# Mutating a nanobody against phosphoglucomutase

The target is phosphoglucomutase from Eubacteriales, possibly a single domain of it.

Target sequence: MFVEKLNKKPSGVYIIEEEKDIVNGIWEGFLDHDNVNHQSISIYTEPKFTGEKVDNYFISTPSETPWKTHLKVFSKSEKIYIVYETTGDQVEAEDINSINQRFDDYRENGVIDGGYFIRDGDM

Starting nanobody, numbered sequentially rather than by an antibody scheme: EVQLVESGGGLVQPGGSLRLSCAASGFTFRTYTMAWFRQAPGKEREFVAESGPDDENTYGASVVGRFTMSRDDSKNTVYLQMNSLRAEDTAVYYCAAIEPISKGSLIFYWGQGTLVTVSS

Structure prediction before any mutation:
Amino acid sequence: MFVEKLNKKPSGVYIIEEEKDIVNGIWEGFLDHDNVNHQSISIYTEPKFTGEKVDNYFISTPSETPWKTHLKVFSKSEKIYIVYETTGDQVEAEDINSINQRFDDYRENGVIDGGYFIRDGDM
Amino acid sequence: EVQLVESGGGLVQPGGSLRLSCAASGFTFRTYTMAWFRQAPGKEREFVAESGPDDENTYGASVVGRFTMSRDDSKNTVYLQMNSLRAEDTAVYYCAAIEPISKGSLIFYWGQGTLVTVSS
């Protein structure tokens, strides 16, 4: 599934909430967005800052992709909601390759079958 | 850019009333979910009220029956009418606009907050 990229902000931050499923007491993976302020991370068992706060987690950053944030979270809840600040995303080669794949899909099938587009504020 | 400006906070006695306003700009107001949150010193941010684009309102359990949220799409403004105020309602109140950005993910836009102090 296509993850919408966030344009880098000249000032200020985006505040993001991601819903994740706990499997066997653990969720482990990368956050959807880059350049996360690690001290801003808060995790809850219900959406929109409700339920219980989850404190049992570990943050790491790969040396080759320092803009990415990896978490390992332990919880008895079925779902968690990870809230954090980001200044926006890094453009990567995978982003470009994904565009090419969607174009190739169009040429073969006549339909772009794809991700979620950012809504324009053109009103 | 999204901008939210809260107003109407202040000092009020227990049992009193106060009305908060939040003026919004930089987005299509009618299509956004608008919300009020609050944060008391040393506590986590708490959900207070939410109003969807179809005038569906939801309230936190601690304020249901006492607080009323409304929106005026013609003025791009939401309101929080707070009645029967208690000392535990003392907090900074934040206006929020909430937008989905992908499956299972939300982006929050926040105002700077307005302080409500309930004290004799």

All structures and effects on binding described here come from computational prediction, not from laboratory measurement.

## Trial 1: G104T and L106K

Problem: With the starting nanobody as the reference, what do G104T and L106K in its CDR3 loop do?

Solution: The variant is expected to be a stronger binder and becomes the reference. Both positions keep their backbone hydrogen bonds to a target strand, 104 with Glu19 and 106 with Glu17. Lys106 lies against Glu17 as leucine did but adds a salt bridge, which plausibly suits this acidic strand. Threonine's share of the gain is unknown.

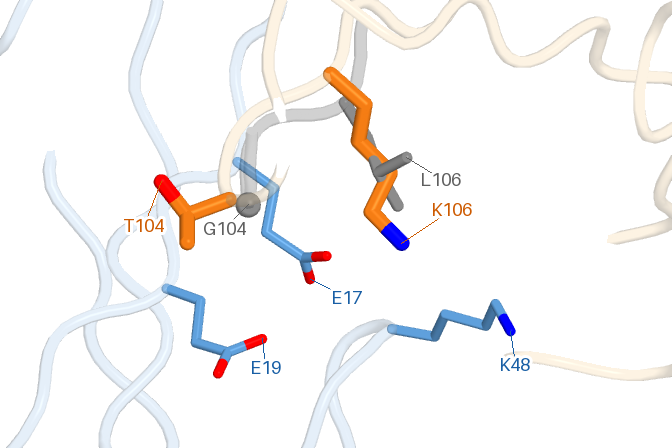
L106K and G104T near target Glu17, Glu19 and Lys48, with old side chains gray, new ones orange and target residues blue. Only one of the repeated predictions is pictured each time, with dashes for its possible hydrogen bonds; a bond that most other predictions lack is treated as absent in the text.

## Trial 2: T104D and F108L

Problem: How does the reference respond to T104D and F108L, both in CDR3?

Solution: The modelled interface deteriorates. Asp104 keeps the backbone bond but sets a negative charge beside target Glu19. Leu108 still meets target Ile15 but loses phenylalanine's contact with Glu17. Repulsion, reduced packing or both could be responsible.

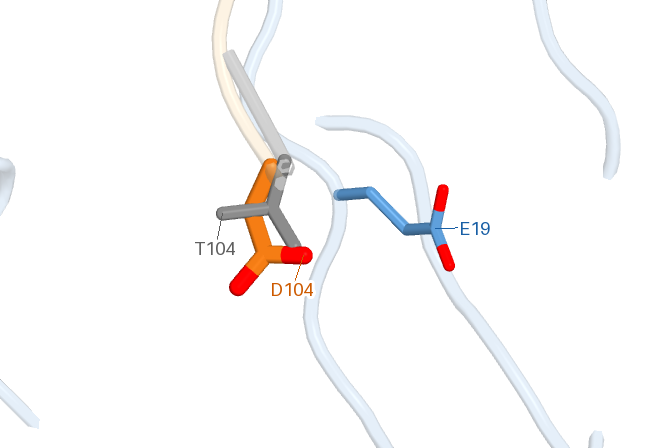
T104D beside target Glu19.

## Trial 3: E99K, K103P and F108Y

Problem: What follows from E99K, K103P and F108Y in CDR3?

Solution: The modelled interface improves, and all three mutations enter the reference. Positions 99 and 103 had no steady contacts; now Lys99 forms a salt bridge with target Glu4, and Pro103 rests against target Met1. Tyr108 keeps the ring's contacts with target Ile15 and Glu17, reaches Phe49 and adds a hydrogen bond to Glu17, as its hydroxyl allows. The binder's Lys106 loses its salt bridge, so that pairing appears dispensable.

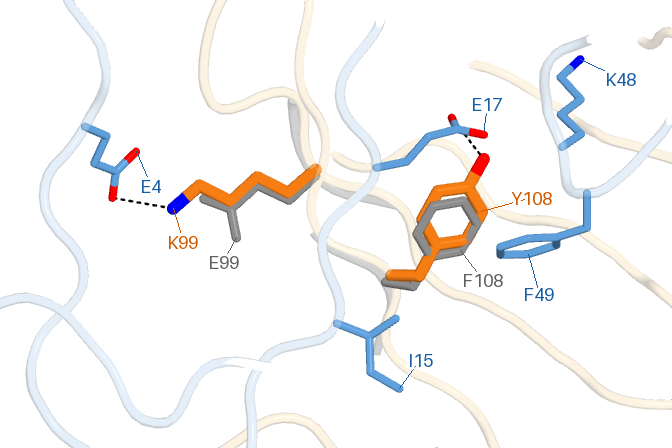
F108Y and E99K with target Glu4, Ile15, Glu17 and Phe49.

## Trial 4: P103S, T104I and Y108F

Problem: What happens when CDR3 takes P103S, T104I and Y108F?

Solution: A weaker binder is expected, so the reference stands. Ser103 loses proline's contact with target Met1, while Ile104 keeps the backbone bond to Glu19. Phe108 packs like tyrosine but has no hydroxyl to offer target Glu17. That hydrogen bond may matter, though this trial does not isolate it.

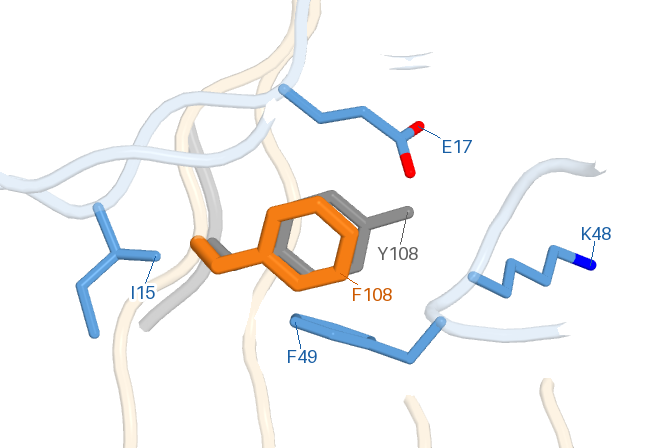
Y108F among target Ile15, Glu17, Lys48 and Phe49.

## Trial 5: Y108I and Y109R

Problem: How do Y108I and Y109R, at the end of CDR3, affect the interface?

Solution: It deteriorates in the model. Ile108 holds on to target Ile15 but gives up Glu17 and Phe49, suggesting that a branched aliphatic group covers less than the ring. The binder's Tyr109 only grazed target Tyr14, and arginine there brings a positive charge near target Lys9. Binder Lys106 regains its salt bridge, while Pro103 leaves target Met1.

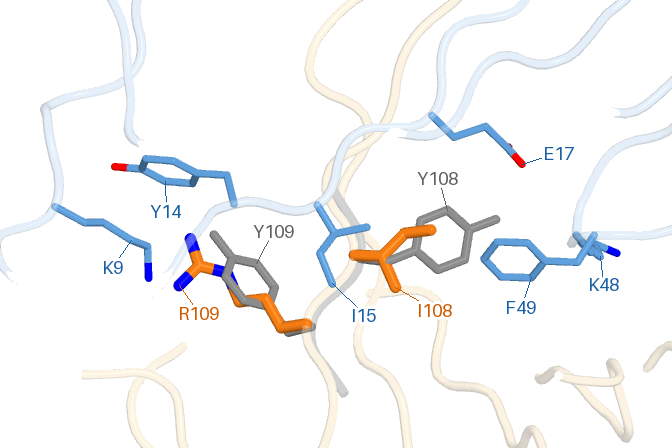
Y108I and Y109R with target Lys9, Tyr14, Ile15, Glu17 and Phe49.

## Trial 6: Y108E and Y109V

Problem: What comes of Y108E and Y109V at the same positions?

Solution: This variant is expected to be a weaker binder. Glu108 puts a like charge next to target Glu17, where tyrosine made a hydrogen bond, and no longer reaches Phe49. Val109 has no steady partner. The binder's framework residues Phe37 and Phe47 also lose contact with target Phe49 and Lys48 respectively, so the disturbance seems to spread beyond CDR3.

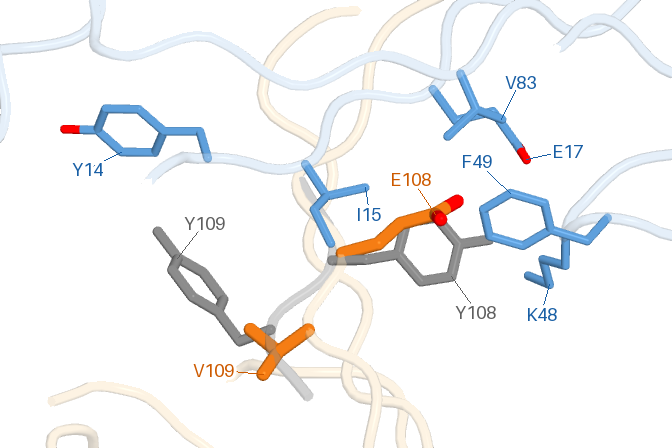
Y108E and Y109V with target Tyr14, Ile15, Glu17 and Phe49.

## Trial 7: I107V and Y108E

Problem: What if Y108E is paired with I107V?

Solution: A much weaker binder is expected, and the model cannot place it with confidence. In the reference, Ile107 lies against target Ile16. Shortening it while replacing the neighboring ring with an acid may remove too much hydrophobic contact, but no reliable structure confirms this.

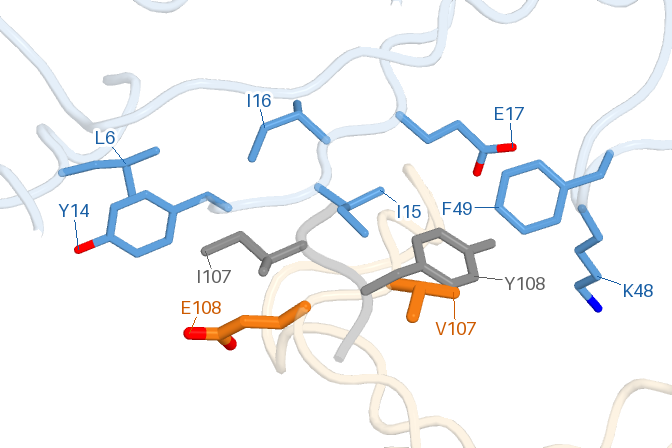
Y108E and I107V laid onto the reference pose, near target Ile15, Ile16, Glu17 and Phe49.

## Trial 8: P100S, I101L and S105T

Problem: Do P100S, I101L and S105T in CDR3 change the prediction?

Solution: The modelled interface is essentially unchanged, and the reference stays. Position 100 has no steady contact as either residue. Leu101 meets target Glu4 and His33 just as isoleucine does. Thr105 stays against target Glu18 and adds a hydrogen bond to Asp32, showing that an extra bond need not bring an overall gain.

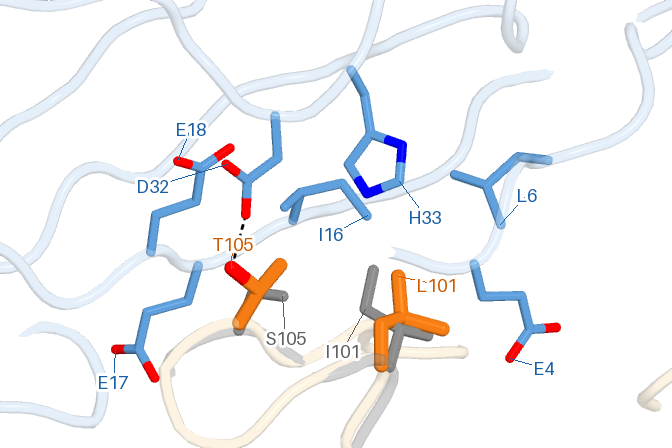
I101L and S105T with target Glu4, Glu18, Asp32 and His33.

## Trial 9: I101F, S102K and P103E

Problem: How does the binder fare with the consecutive CDR3 mutations I101F, S102K and P103E?

Solution: It is expected to bind more weakly. Phe101 keeps target Glu4 and His33 and also reaches Leu6, while Lys102, like serine, only skims the target. Glu103 loses proline's contact with target Met1. That loss, or the removal of proline's backbone restraint, may outweigh the added packing.

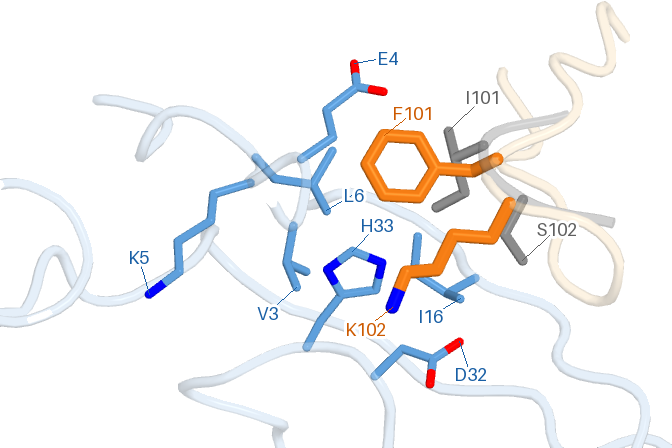
I101F and S102K with target Val3, Glu4, Leu6, Asp32 and His33.

## Trial 10: S102P, P103T and Y108R

Problem: What is the effect of S102P, P103T and Y108R in CDR3?

Solution: The modelled interface deteriorates sharply, leaving no trustworthy placement. Arginine might seem a match for target Glu17, but the tyrosine it replaces also covers hydrophobic Ile15 and Phe49. Shifting the proline from 103 to 102 could also reshape the loop, and these possibilities cannot be separated.

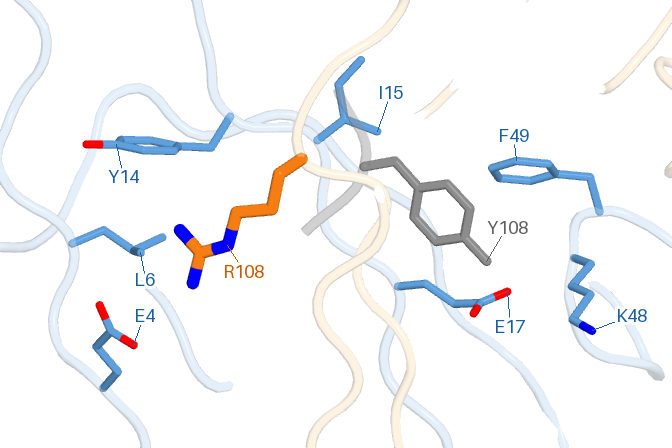
Y108R laid onto the reference pose, near target Ile15, Glu17 and Phe49.

## Trial 11: P53Y, S102G and S105D

Problem: What results from P53Y in CDR2 together with S102G and S105D in CDR3?

Solution: A stronger binder is expected, and this variant becomes the reference. Position 53 has no steady contact before or after. Gly102 brushes target Met1, Phe2 and Val3, whereas serine brushed Asp32. Asp105 keeps serine's contact with target Glu18, adds Asp32 and hydrogen-bonds to His33, while binder Ile101 gains target Leu6.

Glu18 and Asp32 share aspartate's charge, so charge matching does not explain the gain. Perhaps the His33 bond and glycine's flexibility let the loop settle better.

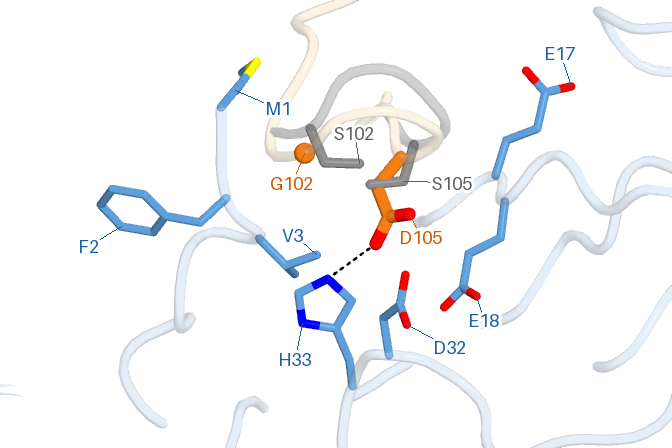
S105D and S102G with target Met1, Phe2, Val3, Glu18, Asp32 and His33.

## Trial 12: I101W, I107T and Y108W

Problem: Where do the CDR3 mutations I101W, I107T and Y108W lead?

Solution: The variant is expected to be a far weaker binder, and its position on the target is uncertain. In the reference, Ile101 contacts target Glu4 and Leu6, and Ile107 contacts Tyr14 and Ile16. Threonine makes 107 more polar, and the tryptophans may be too bulky. Keeping an aromatic ring at 108 is not enough in this combination.

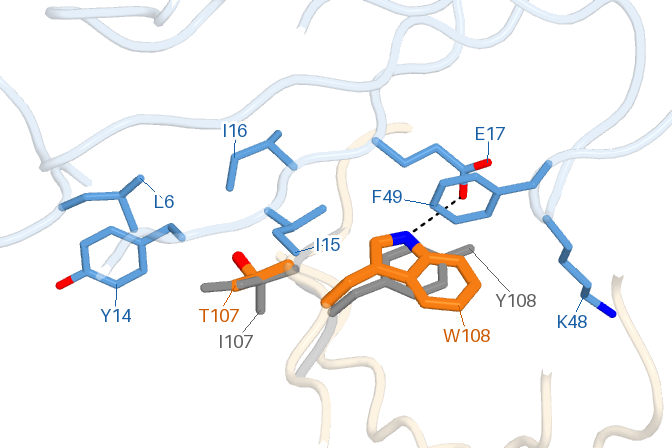
Y108W and I107T with target Tyr14, Ile15, Ile16, Glu17 and Phe49.

## Trial 13: I101T, T104K and I107A

Problem: What do I101T, T104K and I107A do to CDR3's contacts?

Solution: The modelled interface deteriorates. Thr101 keeps a backbone bond to target Glu4 but loses isoleucine's packing against Glu4 and Leu6. Ala107 has only faint contacts where isoleucine met target Tyr14 and Ile16. Lys104 stays on target Glu19 and gains a salt bridge with Asp21, though it also nears Lys79. Binder Asp105 loses its bond to target His33. The new charge pairing apparently cannot repay these losses.

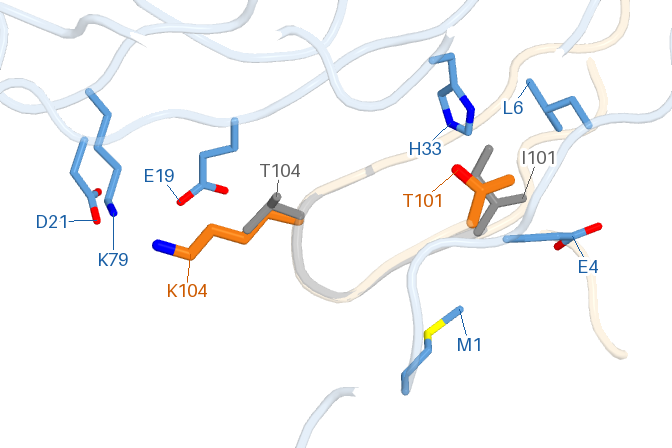
I101T and T104K with target Glu4, Leu6, Glu19, Asp21 and Lys79.

## Trial 14: I101L, T104Y and Y108K

Problem: How do I101L, T104Y and Y108K in CDR3 compare with the reference?

Solution: Expected binding is much weaker, and no dependable complex emerges. Leu101 was tolerated in trial 8, which points toward the other mutations. Tyr104 adds bulk beside target Glu19, and Lys108 lacks a flat ring to lay against target Ile15 and Phe49.

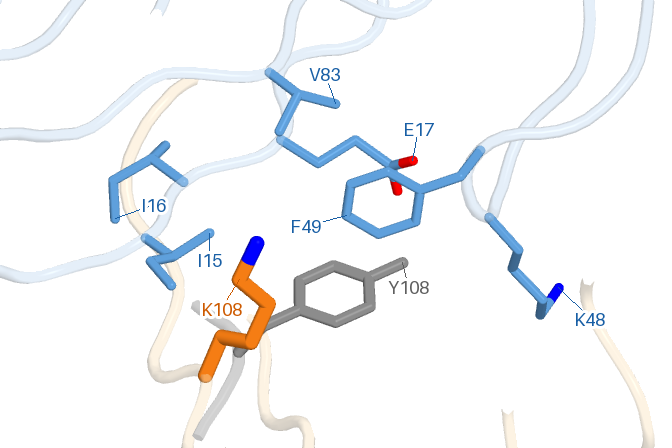
Y108K laid onto the reference pose, near target Ile15, Glu17 and Phe49.

## Trial 15: K106Y and Y108L

Problem: What happens when K106Y and Y108L move the tyrosine along CDR3?

Solution: The modelled interface deteriorates greatly. Tyr106 adds a hydrogen bond to target Glu17 and lies against Glu17 and Lys48. Leu108 keeps its backbone bond to target Ile15, but its side chain trades Ile15, Glu17 and Phe49 for Lys48. The binder's Phe37 and Phe47 lose contacts, and its Glu44 loses a salt bridge with target Lys53. A tyrosine at 106 seems unable to stand in for one at 108.

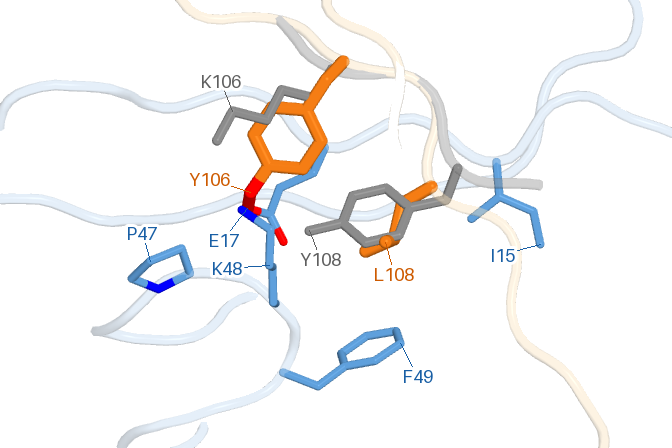
Y108L and K106Y with target Ile15, Glu17, Lys48 and Phe49.

## Trial 16: D105E, K106E and Y108V

Problem: What does the model make of D105E, K106E and Y108V in CDR3?

Solution: It predicts a much weaker binder. Glu105 keeps aspartate's contacts and reaches target Ile16. Glu106 forms a salt bridge with target Lys48 but sits near like-charged Glu17. Val108 retains only the backbone bond to target Ile15, and binder Phe37, Phe47 and Ile101 all lose packing. The missing ring is a likely contributor, possibly compounded by repulsion.

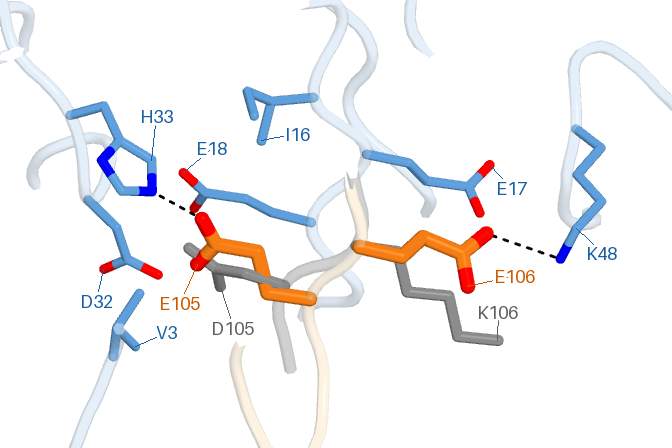
D105E and K106E with target Ile16, Glu17, Glu18, Asp32, His33 and Lys48.

## Trial 17: I101L, G102L and Y108Q

Problem: What is the outcome of I101L, G102L and Y108Q in CDR3?

Solution: The variant is expected to bind far more weakly and cannot be positioned reliably. Leu102 adds bulk where glycine skims the target's first residues. Gln108 can form hydrogen bonds but lacks tyrosine's broad surface for target Ile15 and Phe49. Either is a likelier cause than the previously tolerated Leu101.

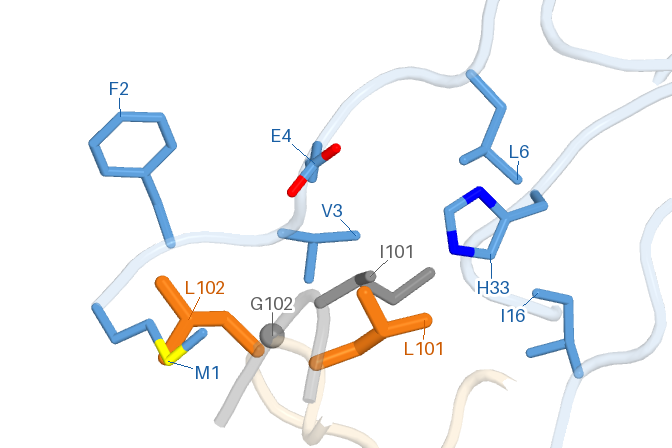
I101L and G102L laid onto the reference pose, near target Met1, Phe2, Val3, Glu4 and Leu6.

## The final design

The best design is the reference from trial 11, carrying P53Y, E99K, S102G, K103P, G104T, S105D, L106K and F108Y. It is expected to be a much stronger binder than the start, although its modelled interface is only moderately confident.

Final sequence: EVQLVESGGGLVQPGGSLRLSCAASGFTFRTYTMAWFRQAPGKEREFVAESGYDDENTYGASVVGRFTMSRDDSKNTVYLQMNSLRAEDTAVYYCAAIKPIGPTDKIYYWGQGTLVTVSS

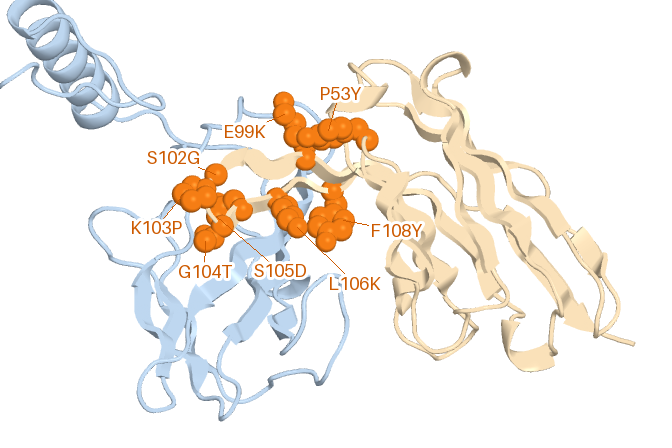
The final complex, with the target pale blue, the binder pale orange and side chains that differ from the start as orange spheres.

## What the predictions favor

The predictions favor a CDR3 that runs along the target's strand, with backbone bonds from binder positions 104, 106 and 108 to Glu19, Glu17 and Ile15. These bonds persist in many poorer variants, so side chains appear to make the difference.

The clearest preference is tyrosine at 108, which covers target Ile15 and Phe49 and hydrogen-bonds to Glu17. Every variant replacing it fares worse, though always alongside other mutations. Isoleucine is favored at 107, against target Tyr14 and Ile16, and a medium-sized hydrophobic residue at 101, beside Glu4 and Leu6. The best loop also has Gly102, Pro103, a compact Thr104, an Asp105 that bonds to target His33, and Lys106.

Outside CDR3, the favored design keeps Phe37, Phe47 and Trp110 around the target's Lys48–Phe49 loop, with binder Glu50 and Glu44 pairing with target Lys48 and Lys53. No trial mutates these positions.

The predictions argue against combinations that shrink 107, replace the ring at 108, or put acids at 104, 106 or 108 beside the target's glutamates. Charge alone is a poor guide, however: Asp105 is accommodated among acids, and new salt bridges do not rescue variants that lose hydrophobic packing.